Tuning a minibinder against an NRDE family protein

The surface this binder covers, on an NRDE family protein from Bacillaceae, is made mostly of loops, with a few residues from strands and helices. It combines a patch of aromatic and aliphatic side chains with positively charged residues and exposed backbone. The starting design, a helical minibinder of 80 residues, meets it mainly through its last helix and C-terminus.

Target sequence: MCLVNIAFQVVPEVPLVLAANRDEYYNRPTAPSHWWEDVPHILAGRDLLKGGTWLGVSKSGRICALTNYRDPSAFSGEKESRGHIVRSFLEGEMHARTFLEELDREKERYPGFNVIAGTREAMYSFSSKSDKPPYELPPGIHSVSNAFMNTPWPKTIKAKKKLAEWAANYEQADYSGLFALLADETRAPDEQLPQTGISLEWERILSPAFIKNKNNSYGTRSSTVILMKQDNSIDWIERTFETGIFEREQCISFTKS

Starting binder sequence: MKEFEKKLEEAKESGGFKEFIEEIKEAAMEHALELSAMGGIGEFFEKFVKVVEENADEETFQKAKQVNYDYMDLLDRLIF

A model of the two together, with the target as the first chain:
């Protein structure tokens, strides 16, 4: 997953707001979000190639999201799928801090990643590329793409500003502004691009919040908004895109157990 | 990309998909970043897999799919 935006304990009625884009090759086998048949308390999309996920919630109100950490110096070789990290947290009942501390000891099993795990009461953040231990996410507006949490990339700066505006003008049942910040296709100017060790053309292609790139068959395949409300209700709203073109919206709402 | 497309057409006409699949696999794994920078590599892999599906046996088709998926996983490690 390539962009996760969080408003944590900013809107009293909605202690946790998450808005995210999953970018991926258009032909990677993927199931849209659903309650899993083999693990019925997981609501998530599913990577049908590896069997894991990038973003999900449990019926008990656990949440986990993962982004790749961009590392062009990584060597080829056998690494485990990062999607198993998200699945493992959601399957079990381990406290998020403890889970991430154990993950820190095993991080070399995986390619580079950032992970966010917790509940509407407490969220924790960890990066496999950081020398720092997992930490509790403070209340506020946060954004992470394919570097460390809150790294000021053009798309994270724009997303945080838009999310803060949405939160300041919060109206019940109005999530259109959250999808609008995820839909921004505007590339950053070259002088504002991050320098992550990939080609300039890839830096340009990957700079928007919403990525549409038919030449390389890669782009935003889903936009997901999650509202974890004070009254224990959880809304999951997901838009899917077929080669960058809107396909459908699905809404799943439930009361956490 | 023109050279890969030419070789794919030659493999289609000769039936020599297995040799071409190994050639693409080696190039993709050893030169992933350079290939990704060329532009059009994703469209090439879609065409490659489709051509193999239409013109070769199931075992050969599964090998072509696996080369594409292994390249995707490598780029997810390096770029995405």

Every complex described here is a computed model, and every outcome is a prediction drawn from it, not a measurement. Each round makes one mutation in the running best, which is initially the starting design.

Round 1. Binder Y69, in the last helix, rests against target P29 and L49. What does Y69->Q do? Result: Predicted binding is sharply reduced, and the starting design stays. The model finds no reliable placement for the variant. A flexible, polar glutamine is probably a poor substitute for a ring against these nonpolar side chains.

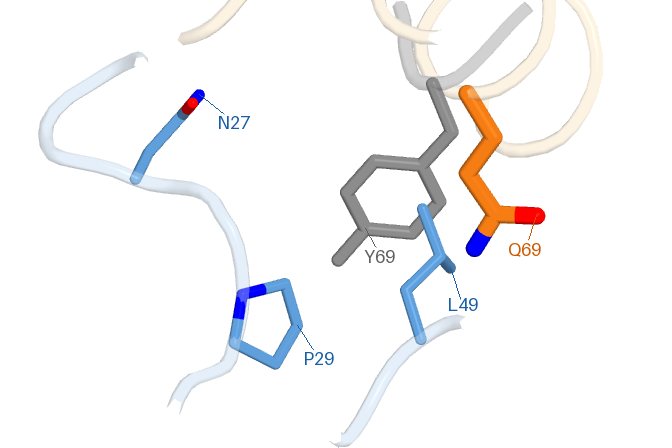
Y69->Q near target N27, P29 and L49, with the old side chain in gray, the new one in orange and target residues in blue. The close-ups each come from a single predicted structure, whose polar contacts are dashed; some don't hold up in repeat predictions, and the text doesn't count them.

Round 2. Binder D73 forms salt bridges with target R28 and K50. How does D73->W fare? Result: The mutation is predicted to be neutral and is not kept. The binder adopts a different pose, with the tryptophan against target R70, I198, W202, L206 and Y218. New packing may offset the lost salt bridges, so this does not show that they are dispensable in the original pose.

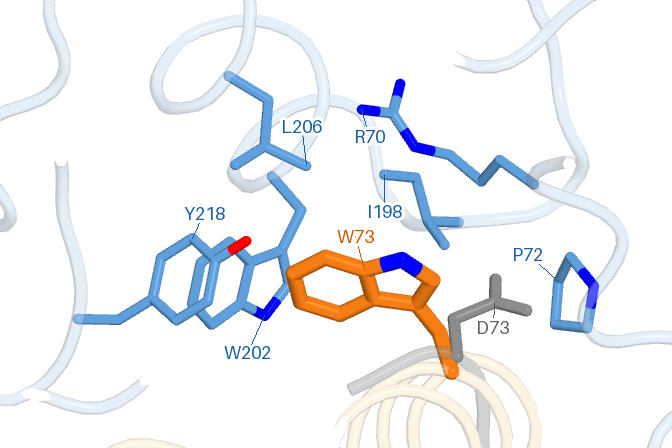
D73->W with target R70, I198, W202, L206 and Y218, the old binder laid onto the new pose.

Round 3. Binder Y71 only grazes target Y25. What happens with the larger ring of Y71->W? Result: Predicted binding is essentially unchanged, so tyrosine stays. The tryptophan hydrogen bonds to target Y25, while binder S36 loses a hydrogen bond and packing with target W202. The gain and loss may cancel.

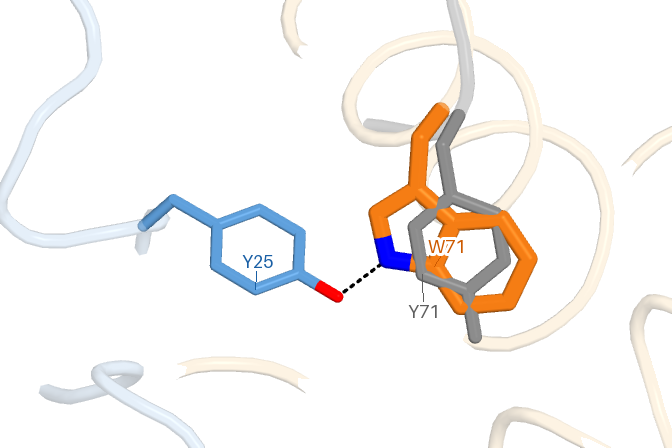
Y71->W beside target Y25.

Round 4. The binder's last residue, F80, nestles among target Y25, W202, L206 and Y218 and makes a backbone hydrogen bond to N68. What follows from F80->R? Result: The variant underperforms by a wide margin in silico and is dropped. Its placement is too uncertain to read contacts from. The likely cost is putting a charge into a largely hydrophobic site that suits a phenyl ring.

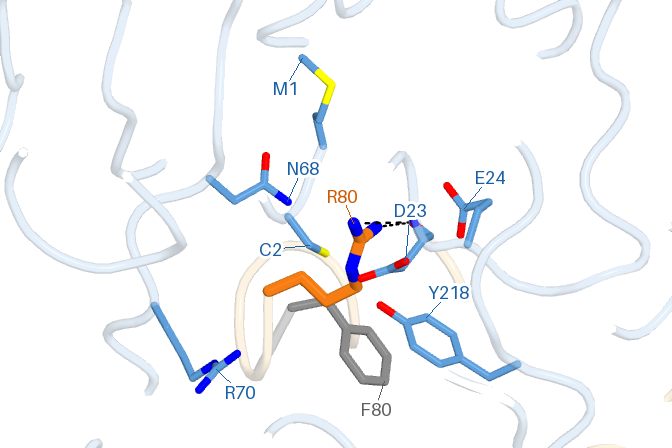
F80->R with target C2, E24, N68, R70 and Y218.

Round 5. Binder M72 lies against target Y25 and N27. What is the effect of M72->Q? Result: Predicted binding is improved, and this becomes the running best. Glutamine keeps the packing on target Y25 and adds a hydrogen bond to N27, although binder D76 loses its salt bridge to target R28. An amide probably matches the polar asparagine better than methionine does.

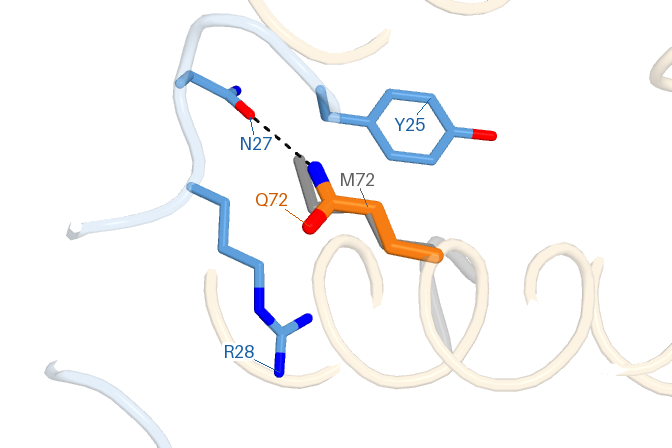
M72->Q with target Y25, N27 and R28.

Round 6. Binder D73 pairs with target R28 and K50. What does reversing its charge with D73->K do? Result: The mutation is predicted to be strongly deleterious, and aspartate stays. No dependable pose emerges. Lysine would replace attraction with repulsion, which may explain why it fares so differently from the uncharged tryptophan.

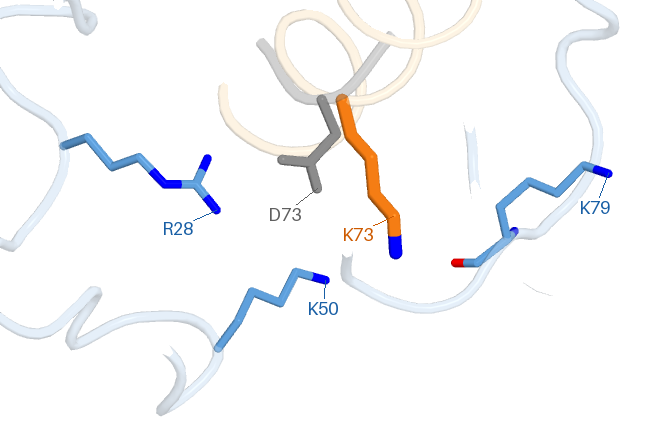
D73->K with target R28, K50 and K79, the variant laid onto the earlier design's pose.

Round 7. Binder A32, in the third helix, has no consistent contact with the target. How does A32->P compare? Result: It outperforms the running best in silico and is carried forward. Proline meets target F75, as binder L78 now does, and binder R77 gains hydrogen bonds to the backbone of target A74 and S76. Proline often disrupts helices, but here its ring may help settle this target loop against the binder.

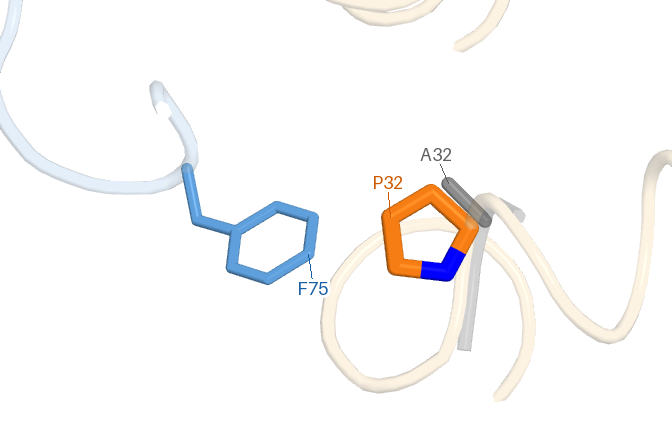
A32->P beside target F75.

Round 8. Binder L75 makes only glancing contact with target Y25. What comes of L75->M? Result: The mutation is predicted to be beneficial, and it joins Q72 and P32 in the running best. Methionine packs against both Y25 and W202 of the target, while binder R77 loses a backbone hydrogen bond with target D71. The longer, unbranched chain seems to reach aromatic rings that leucine cannot engage well.

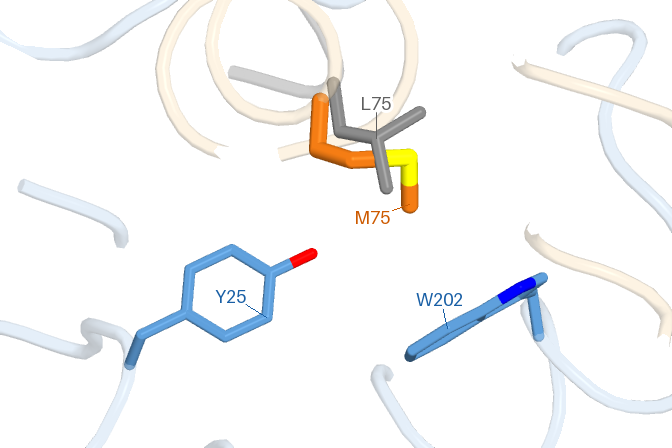
L75->M with target Y25 and W202.

Round 9. Binder I79 touches target I198 and W202, and its backbone hydrogen bonds to R70. Does I79->Q make a difference? Result: Predicted binding stays about level, and isoleucine is retained. Glutamine keeps the same contacts. Elsewhere, binder S36 gains a hydrogen bond to target W202, and the backbone of binder G40 switches from target N215 to N216. Glutamine's carbon stem may supply enough packing here.

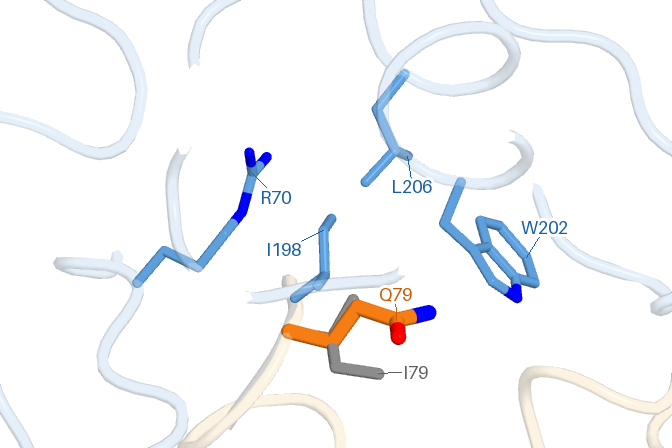
I79->Q with target R70, I198, W202 and L206.

Round 10. Binder L78 sits against the target loop at P72, A74 and F75. What happens with L78->R? Result: The variant underperforms in silico and is set aside. Arginine contacts target D71, P72 and A74 and hydrogen bonds to S76 and the A74 backbone, but leaves F75. Among other shifts, binder R77 loses its bonds to target A74 and S76, and binder E43 its backbone bond to target N215. Arginine's bulky tip may be hard to accommodate along this loop.

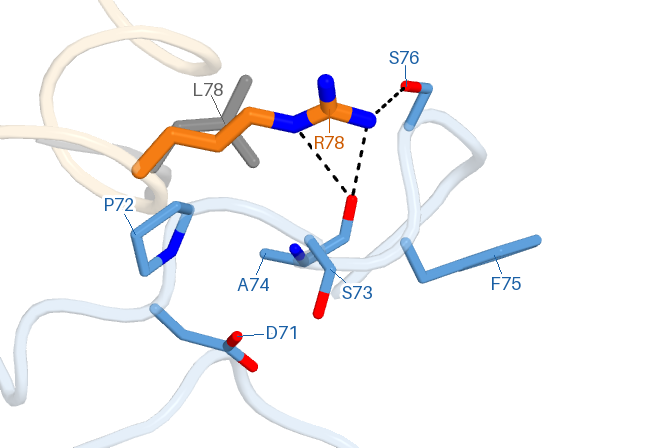
L78->R with target D71, P72, A74, F75 and S76.

Round 11. Binder E46, in the fourth helix, touches and hydrogen bonds to target S217. Where does E46->V lead? Result: It is predicted to be neutral, so glutamate remains. Valine merely brushes target N27 and S217, while binder L74 picks up contact with target F75. The lost hydrogen bond may be worth little, or the new packing may compensate.

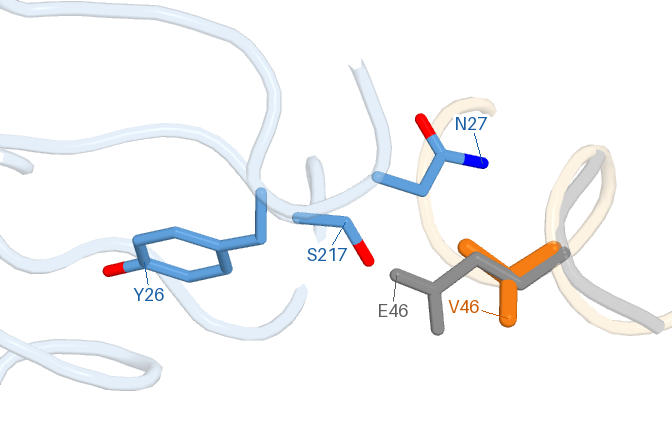
E46->V with target Y26, N27 and S217.

Round 12. Binder Q72 leans on target Y25 and hydrogen bonds to N27. What does Q72->F bring? Result: Predicted binding is reduced, and glutamine stays. Phenylalanine still meets target Y25 but cannot make the hydrogen bond, and binder M75 loses its own contact with Y25. Contacts around target K214 to N216 also rearrange. Together with round 5, this suggests that position 72 benefits from bonding to target N27, even though binder E46 now makes such a bond.

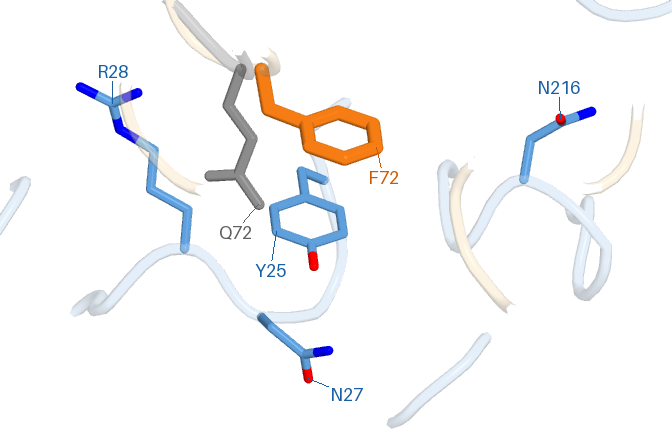
Q72->F with target Y25, N27, R28 and N216.

Round 13. Binder V49 has no stable partner on the target. What does the extra carbon of V49->I do? Result: The variant performs on a par with the running best in silico and is not adopted. Isoleucine just reaches target N27, and binder S36 gains a hydrogen bond to target W202. The position is probably too peripheral for so small a change to matter.

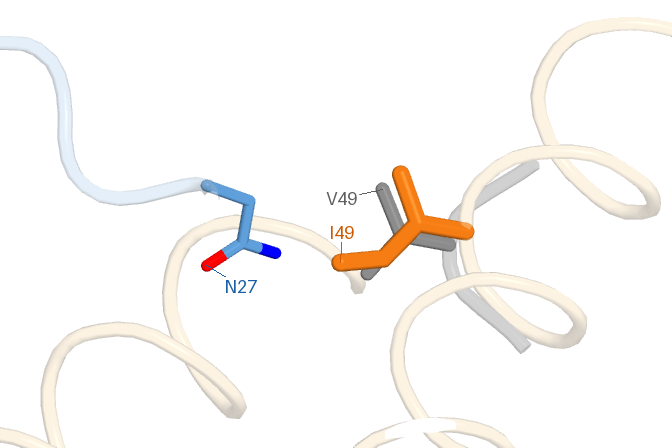
V49->I beside target N27.

Round 14. Binder Y69 covers target P29 and L49. What happens when Y69->F removes its hydroxyl? Result: Predicted binding is about the same, and tyrosine is kept. Phenylalanine covers the same residues, and binder L78 gains a backbone hydrogen bond with target D71. Set beside round 1, this points to the ring as the useful part of the side chain.

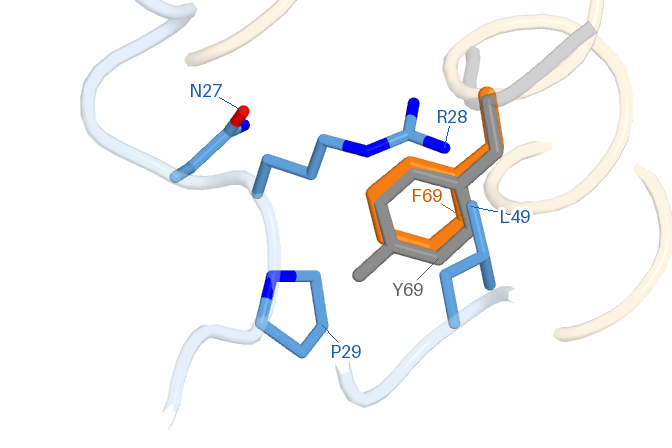
Y69->F with target N27, R28, P29 and L49.

Round 15. Binder L78 contacts target P72, A74 and F75. How does the isomer swap L78->I fare? Result: The mutation is predicted to be neutral and is left out. Isoleucine holds on to target P72 and F75 but not A74, and binder L74 also reaches F75. A similarly sized aliphatic side chain appears to serve equally well.

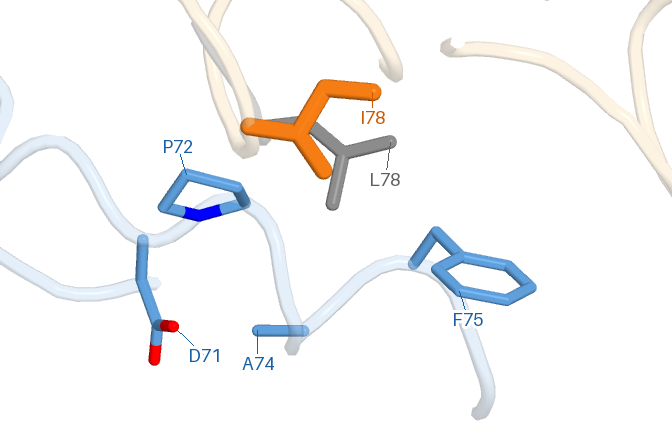
L78->I with target D71, P72, A74 and F75.

Round 16. Binder L78 offers a nonpolar side chain to target P72, A74 and F75. What does the charge of L78->K do? Result: Predicted binding is effectively unchanged, and leucine stays. Lysine touches target P72 and hydrogen bonds to S76 and the A74 backbone, while binder R77 loses its bonds to A74 and S76. Arginine makes similar trades, so neither these nor charge alone explain round 10. Lysine's slimmer end may fit more easily.

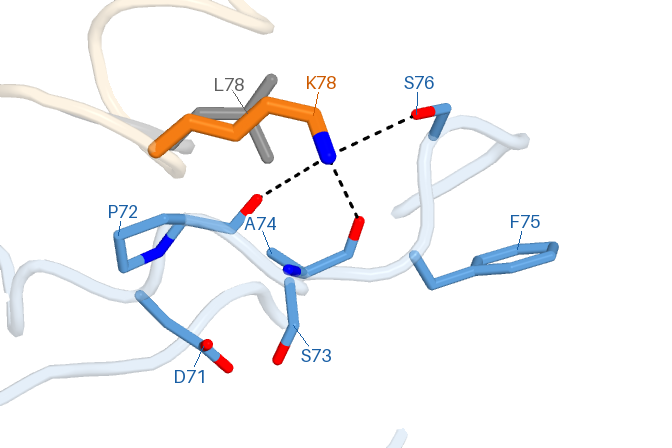
L78->K with target D71, P72, A74, F75 and S76.

Round 17. With binder L78 still against target P72, A74 and F75, what is the effect of L78->Y? Result: It is predicted to be deleterious and is discarded. Tyrosine meets target A74 and F75 and hydrogen bonds to the S76 backbone, but gives up P72. Binder R77 loses its bonds to target A74 and S76, and binder I79 parts from target W202, although binder D76 gains polar contacts. As with arginine, bulk may be the problem.

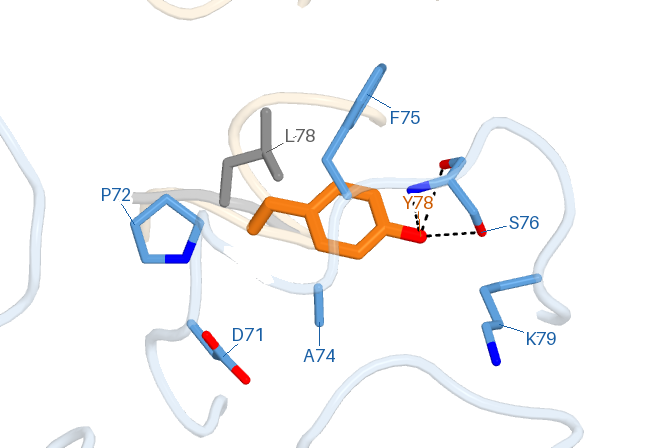
L78->Y with target P72, A74, F75 and S76.

Round 18. Binder R77 hydrogen bonds to the backbone of target A74, S76 and G77 and lies against K79 and P111. What follows from R77->Q? Result: The variant roughly matches the running best in silico, so arginine remains. Glutamine rests on target F75 and P111 without those bonds. Meanwhile, binder D76 gains a hydrogen bond to target N68 and a salt bridge to R82, and no longer sits close to the like-charged target E24. These gains may balance the losses.

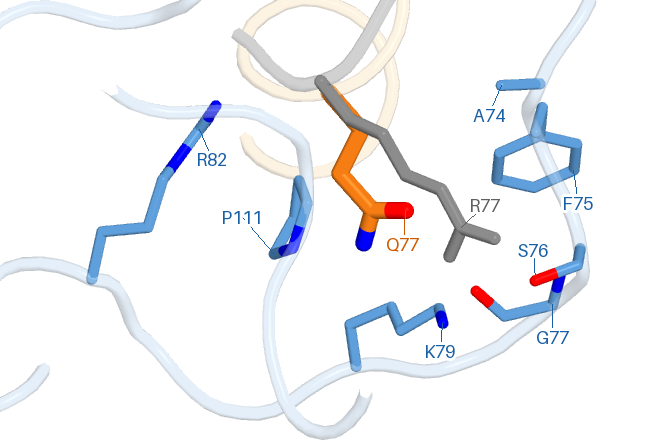
R77->Q with target A74, F75, S76, G77, K79, R82 and P111.

The best design overall carries M72->Q + A32->P + L75->M. Its predicted binding is greatly improved over the start, and its interface is modelled with confidence.

Final binder sequence: MKEFEKKLEEAKESGGFKEFIEEIKEAAMEHPLELSAMGGIGEFFEKFVKVVEENADEETFQKAKQVNYDYQDLMDRLIF

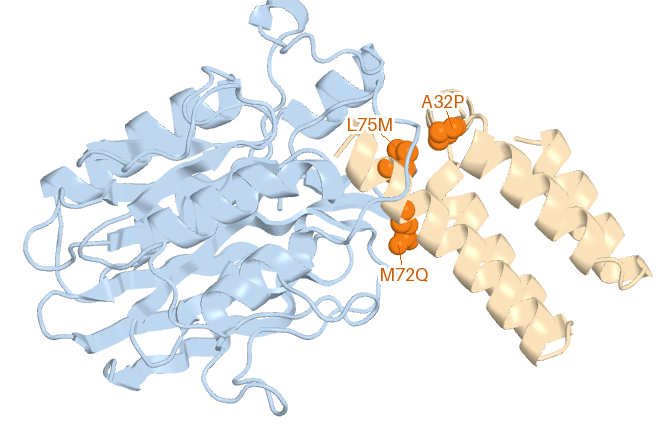
The whole final complex, with the target in pale blue, the binder in pale orange and the side chains of M72->Q + A32->P + L75->M as orange spheres.

For this target, the predictions favor an interface carried by the binder's last helix and C-terminus. They call for phenylalanine at binder position 80 among target Y25, W202, L206 and Y218, an aromatic ring at 69 over target P29 and L49, and, in this pose, an acidic side chain at 73 facing target R28 and K50. Around those anchors, they prefer an amide at 72 to bond with target N27, a flexible hydrophobic chain at 75 to reach target Y25 and W202, and proline at 32 against target F75.

Binder position 78 accepts leucine, isoleucine or lysine, and the substitutions tried at 46, 49, 71, 77 and 79 make little predicted difference. The predictions most strongly disfavor a positive charge at 73 or 80 and glutamine in place of the ring at 69. They also argue against phenylalanine at 72 and bulky arginine or tyrosine at 78.